Biochemist: The target is a MoaD/ThiS family protein from Myxococcia: MCWQTWRTILKVKASFFGPIKRPWPEQSRQLEVGEGCTVEQLLSGLGYSPQDMRRVAVVRNGKRASLGTGLEEGDDLRFVLLAGGG

The starting design is a 91-residue minibinder: DEEEEEELEELRELYRAVRRRTYRYYLRLVRRTSNRRIRRRLRILYYTIVPDLVREAAEEGEEPTEAVEERLAREIARELEILFDDLEDLD

Predicted complex (target, then binder):
Amino acid sequence: MCWQTWRTILKVKASFFGPIKRPWPEQSRQLEVGEGCTVEQLLSGLGYSPQDMRRVAVVRNGKRASLGTGLEEGDDLRFVLLAGGG
Amino acid sequence: DEEEEEELEELRELYRAVRRRTYRYYLRLVRRTSNRRIRRRLRILYYTIVPDLVREAAEEGEEPTEAVEERLAREIARELEILFDDLEDLD
């Protein structure tokens, strides 16, 4: 998991939008992740399945990003569920 | 209590104002496609992003001013535009 204490810790903001089960009650939260953590690894650590991830769009710092995108200090991550069938 | 109800009503008013500012743009996106599935997905996206961004602004302590309404409307329009192509790729 990308939360290991022996690596450089990055602070990122994560927000979840749409009809998706949220990992917390607030709309956004600051998270601490390890250097080298990707978007996919962050979501996996929050309990999202590969199926969940296929229906989620990631907007990083106002631009579309992929699941393989590496996180950087100060990233603003918006996870938007794109409904597949309603 | 009364403070919680006042905060909720303030949030609803911000939501309504932002929706009024963004609805015509949303309709323009709907008209870009004749695919009923994509239109349904866009409707779901629009009606979830607006309240979620409004809630985020409230969590950050932003006052419901015209400036905040305009900023949120621009963010919603940008998010919808960015994500429109992804609605086609879900199939």

Where does it sit?

Structural biologist: Its second and third helices lie across the target's strands and neighbouring loops. The target offers nonpolar F17, V59, V80 and L82 there, along with positively charged K13, R22, R64 and R78. The structures and every effect on binding are computed predictions, with nothing measured.

Biochemist: Describe the change in predicted affinity from R41N/I44T/T48S.

Structural biologist: Predicted affinity falls. In binder helix 2, I44 rests against target A83 and T48 against target G18, while R41 has no steady partner. The variant cannot be placed reliably. Smaller side chains may fit those loops less well, but no single substitution can be blamed.

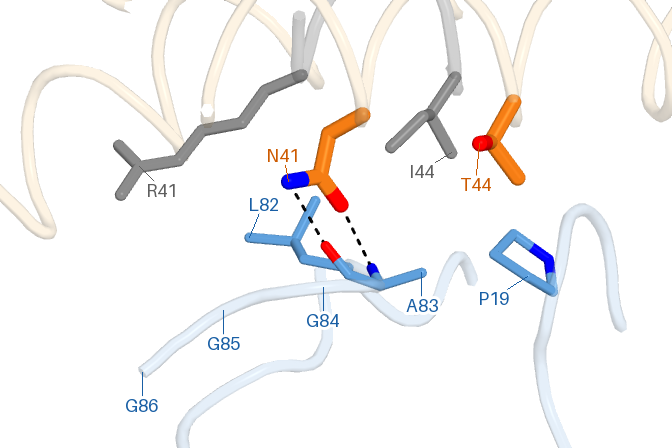
R41N and I44T near target P19, A83 and G84, with old side chains gray, new ones orange and target residues blue. Each close-up shows one of several predicted models, with close polar atoms joined by dashes; the text goes by what most predictions agree on, which may be fewer bonds.

Biochemist: Is R41M/D52N/L53V an improvement or a regression over the starting design?

Structural biologist: A large predicted regression. Binder D52, in helix 2, forms a salt bridge with target R22, hydrogen-bonds to the G18 backbone and touches F17 and Q27. Binder L53 also meets target F17. The variant has no dependable pose; losing the charge and shortening the leucine could both matter, as could replacing binder R41.

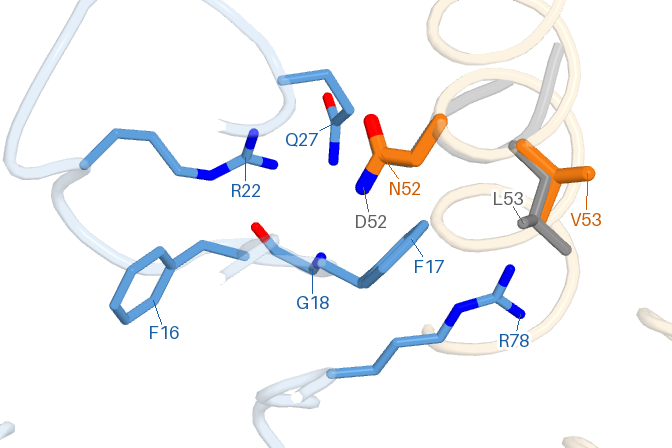
D52N and L53V, laid onto the earlier design's pose, near target F17, G18 and R22.

Biochemist: Any binding penalty from E56M?

Structural biologist: None; it's a large predicted bonus. Binder E56, in helix 2, pairs with target K13 and R78, hydrogen-bonds to S15 and touches Q27. Methionine gives up the polar bonds and lies against target F17, Q27 and S28. Covering the aromatic ring is probably worth more than salt bridges that compete with water. This becomes the best design so far, and M56 is carried forward.

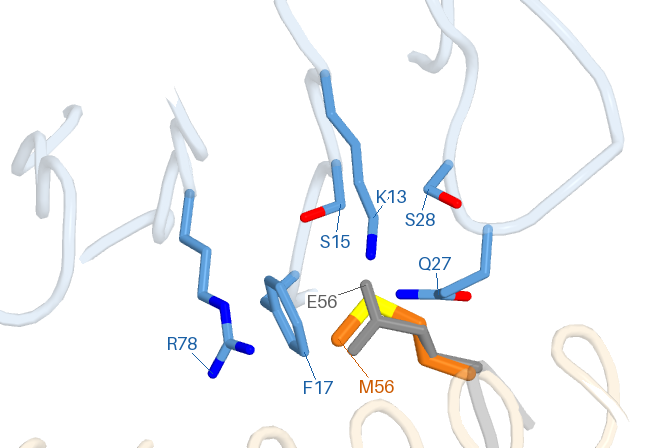
E56M among target K13, S15, F17, Q27, S28 and R78.

Biochemist: Tell me if R41T compromises binding.

Structural biologist: Yes, predicted binding is badly compromised. With M56 in place, binder R41 hydrogen-bonds to the backbone of target A83. Threonine is presumably too short to reach, though the variant's placement is too uncertain to show it.

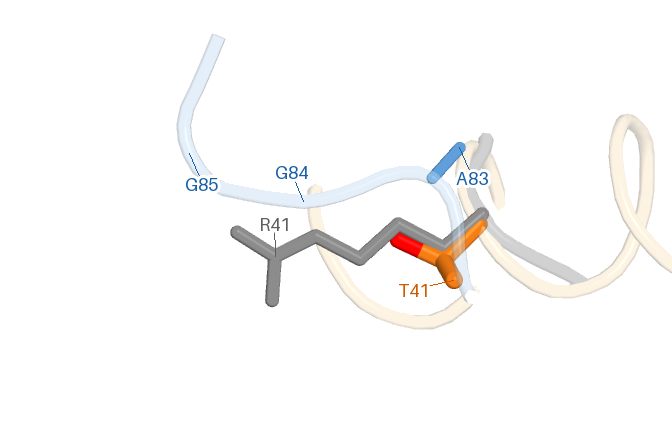
R41T, laid onto the earlier design's pose, beside target A83, G84 and G85.

Biochemist: Does E59Q confer improved recognition of the target?

Structural biologist: No, predicted recognition worsens. Binder E59, in helix 2, leans on target E26 and Q27 and hydrogen-bonds to the Q27 backbone. Glutamine keeps that bond and adds bonds to target S28, but loses the packing. The extra bonds apparently do not compensate.

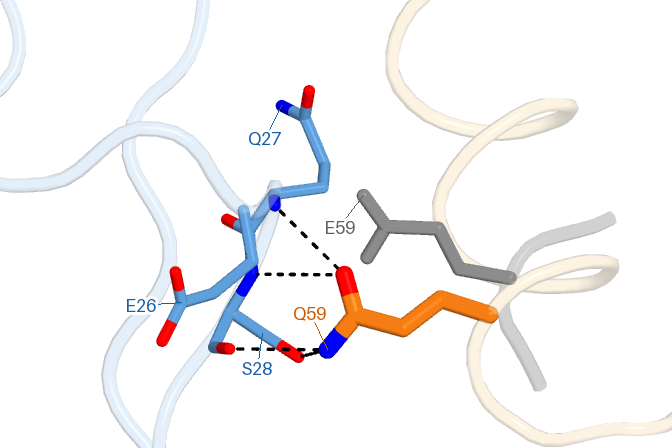
E59Q beside target E26, Q27 and S28.

Biochemist: Is I49V/L53A/M56W worth synthesizing if my goal is tighter binding?

Structural biologist: No, it is expected to bind far worse. Along binder helix 2, I49 contacts target V80, while L53 and M56 share target F17. No credible arrangement emerges for the variant. Shrinking two side chains and enlarging another may spoil the fit over this nonpolar patch.

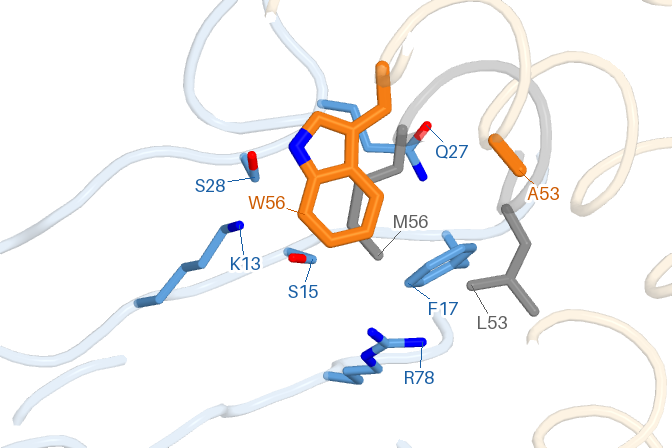
M56W and L53A around target F17, Q27 and S28.

Biochemist: What happens to predicted affinity with R55A in the binder?

Structural biologist: Predicted affinity falls sharply. This helix 2 arginine only grazes target Q27, yet with alanine the binder has no well-defined position. So slight a contact does not explain the loss.

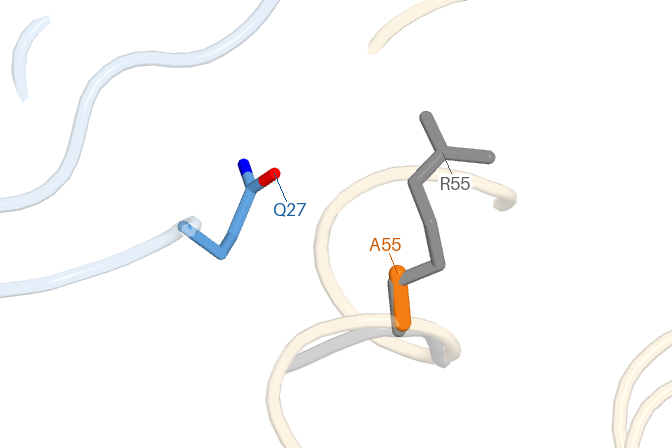
Binder R55A, laid onto the earlier design's pose, near target Q27.

Biochemist: Is I49M/D52H/L53Y an improvement or a regression over the best design so far?

Structural biologist: A large regression in modelled binding, with no trustworthy pose. The substitutions alter the side chains facing target V80 and F17 and remove the carboxylate paired with target R22. Crowding and lost charge are both plausible causes.

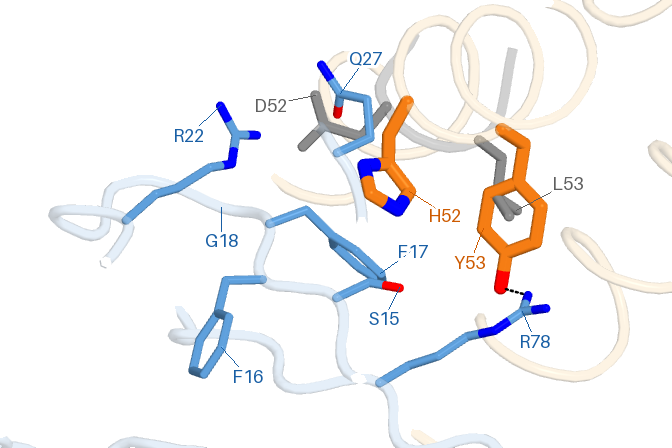
D52H and L53Y near target F17, G18, R22 and Q27.

Biochemist: Any binding penalty from D52N alone?

Structural biologist: Yes, a heavy predicted penalty. Asparagine still sits against target F17 and Q27, and hydrogen-bonds to Q27, but the R22 salt bridge and G18 backbone bond disappear. Asparagine is nearly the size of aspartate, which suggests that the charged carboxylate is what matters.

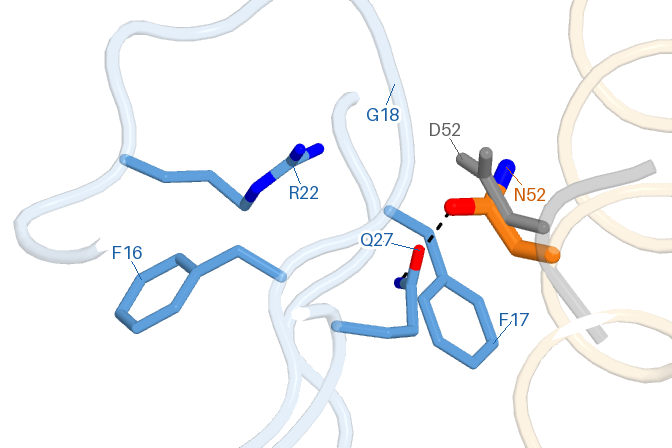
D52N beside target F17, G18, R22 and Q27.

Biochemist: Tell me if E59F compromises binding.

Structural biologist: Yes, predicted binding suffers severely. The binder's glutamate fits against the target loop at E26 and Q27, whereas the variant cannot be positioned with confidence. Phenylalanine's ring cannot supply the hydrogen bond and probably suits this polar edge poorly.

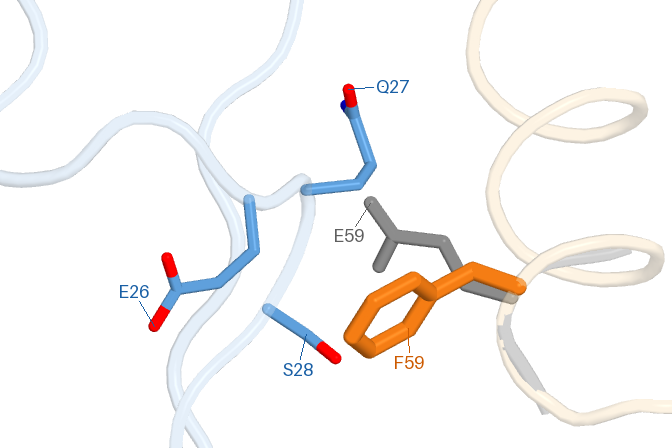
E59F, laid onto the earlier design's pose, beside target E26, Q27 and S28.

Biochemist: Does I82Y improve recognition of the target?

Structural biologist: No, computed recognition is much worse. Binder I82, in helix 3, rests on target R64. Tyrosine keeps that contact, reaches target V59, G62 and K63, and hydrogen-bonds to the G62 backbone. These added contacts leave the loss unexplained.

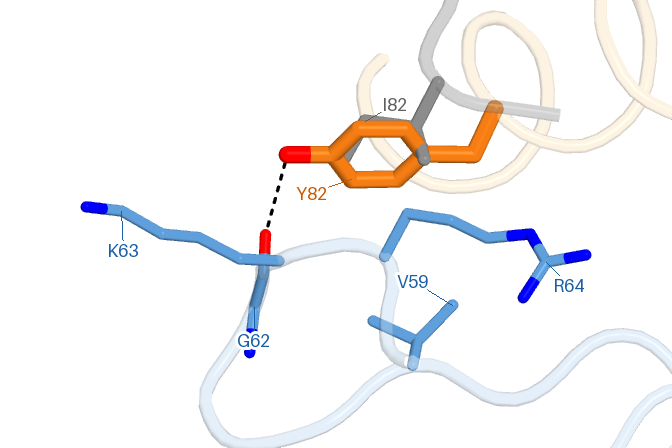
I82Y against target V59, G62, K63 and R64.

Biochemist: Is D52M worth synthesizing for tighter binding?

Structural biologist: No, it is predicted to bind far worse, and its placement is uncertain. Methionine cannot reproduce aspartate's links to target R22 and the G18 backbone, which again suggests a need for the carboxylate.

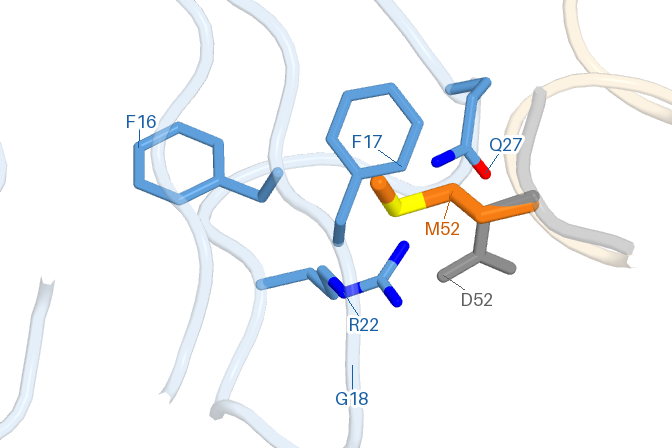
D52M, laid onto the earlier design's pose, near target F17, G18 and R22.

Biochemist: Describe the change in predicted affinity from E79L/D86V/D89E.

Structural biologist: Predicted affinity rises greatly. In binder helix 3, position 79 trades a salt bridge with target R78 for packing against V80. Binder V86 gives up the aspartate's bridge to target R64 and its contact with L82, lying against A57 and R64. Binder E89 now pairs with target R64, whereas the shorter D89 has no steady partner.

Elsewhere, binder L45, T48 and I82 gain contacts with target L82, P19 and V59 respectively, while binder L90 leaves target L82. More nonpolar coverage with a relocated salt bridge may explain the gain, though the credit belongs to the set. All three substitutions join M56 in the best design so far.

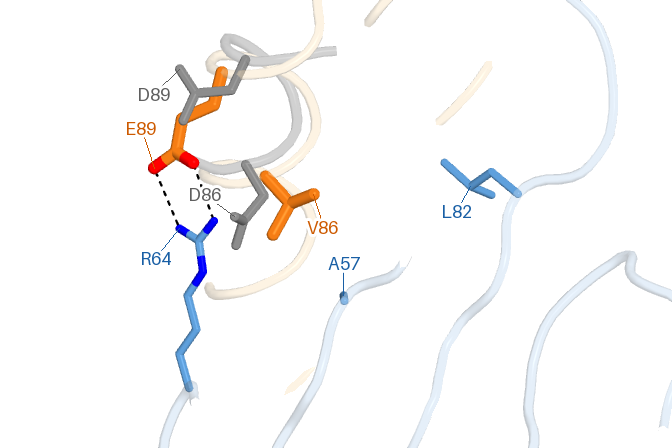
D86V and D89E near target A57, R64 and L82.

Biochemist: Is L90R an improvement or a regression?

Structural biologist: Neither; predicted binding is on par, so L90 stays. In binder helix 3, this leucine just brushes target R54 and R55. Arginine hydrogen-bonds to the target's R54 backbone and meets L82, but approaches the like-charged R64, perhaps cancelling the benefit.

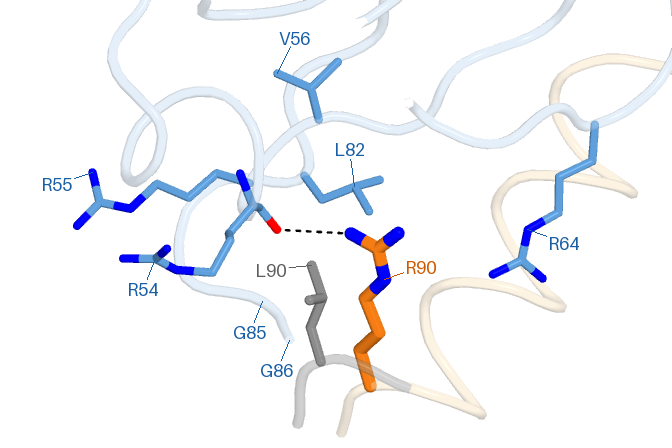
L90R near target R54, R55, R64 and L82.

Biochemist: Any binding penalty from E75W?

Structural biologist: Yes, a predicted penalty. Binder E75, in helix 3, forms a salt bridge with target R78. Tryptophan instead lies against target G62 and R78, and binder L79 shifts from target V80 to V59. The new packing seems a poor replacement for the charge pair.

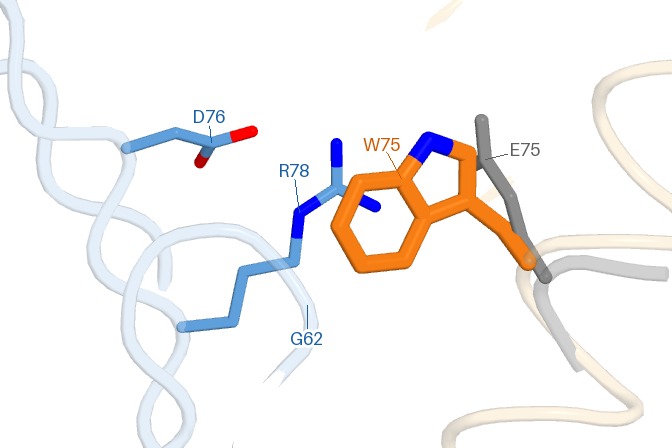
E75W beside target G62, D76 and R78.

Biochemist: Tell me if I44L/L79F/E89F compromises binding.

Structural biologist: Yes, modelled binding weakens. Binder F79 extends from target V80 to F17, V59 and R78. However, binder F89 loses the salt bridge with target R64, and target P19 loses close contact with binder positions 44 and 48. Those losses may outweigh the added packing, but the individual effects are unresolved.

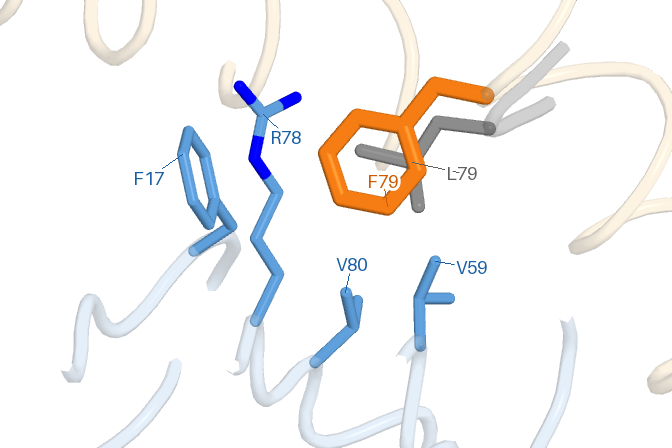
L79F among target F17, V59, R78 and V80.

Biochemist: Does I44A/D52E/L90M confer improved recognition?

Structural biologist: No; predicted recognition is about the same, and none of these is carried forward. Binder E52 preserves aspartate's contacts, including target R22 and G18, consistent with the carboxylate mattering more than its reach. Binder A44 and T48 lose their contacts with the target loop, while binder M90 picks up target L82.

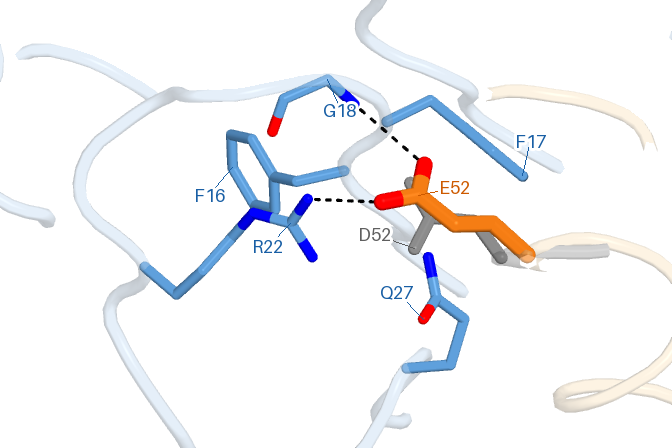
D52E beside target F17, G18, R22 and Q27.

Biochemist: Is L83A worth synthesizing for tighter binding?

Structural biologist: Yes, likely worth it, as predicted binding improves. In binder helix 3, leucine presses against target V80, while alanine only skims A57, V80 and L82. Binder L79 now also reaches target F17, V59 and R78, although binder V86 leaves target R64. The smaller residue may let the helix settle more favorably, and it is kept.

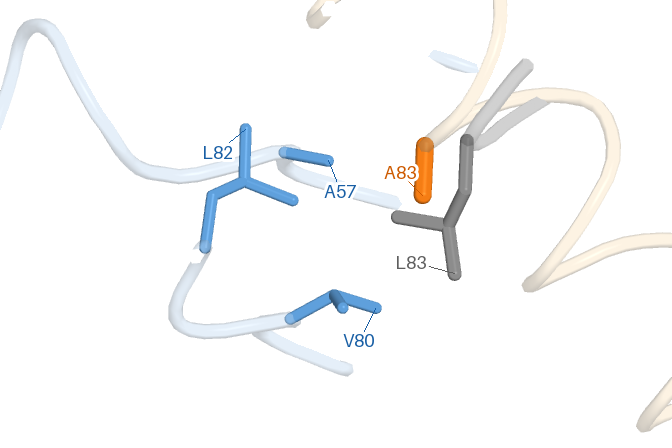
L83A near target A57, V80 and L82.

Biochemist: Which design is best overall?

Structural biologist: The one with E56M/E79L/L83A/D86V/D89E, predicted to bind far better than the start: DEEEEEELEELRELYRAVRRRTYRYYLRLVRRTSNRRIRRRLRILYYTIVPDLVRMAAEEGEEPTEAVEERLAREIARLLEIAFDVLEELD

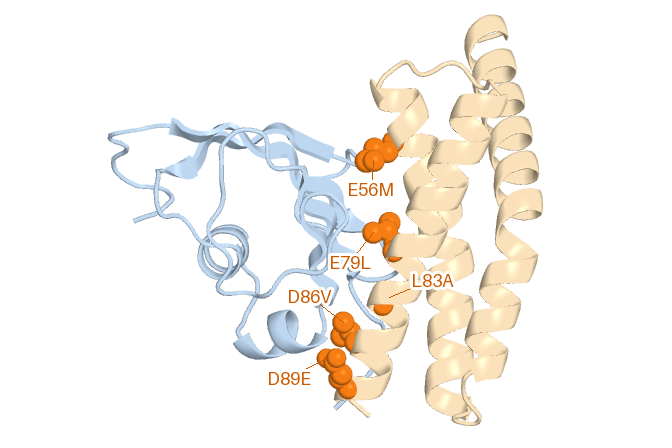
The final complex, with the target pale blue, the binder pale orange and side chains that differ from the start as orange spheres.

Biochemist: What does this target want from a binder?

Structural biologist: The predictions favor nonpolar coverage of target F17, V59, V80 and L82, supplied by binder L53, M56, L79, I82 and V86, with a small residue at binder position 83. They favor a carboxylate at 52 for target R22 and the G18 backbone, and glutamates at 75 and 89 facing target R78 and R64. The support for binder L79, V86 and E89 comes only from combined substitutions.

The predictions also favor keeping binder R41, R55 and E59 beside the target's loops, and avoiding a neutral residue at 52 or bulky aromatics at 59, 75 and 82, even where a ring adds contacts.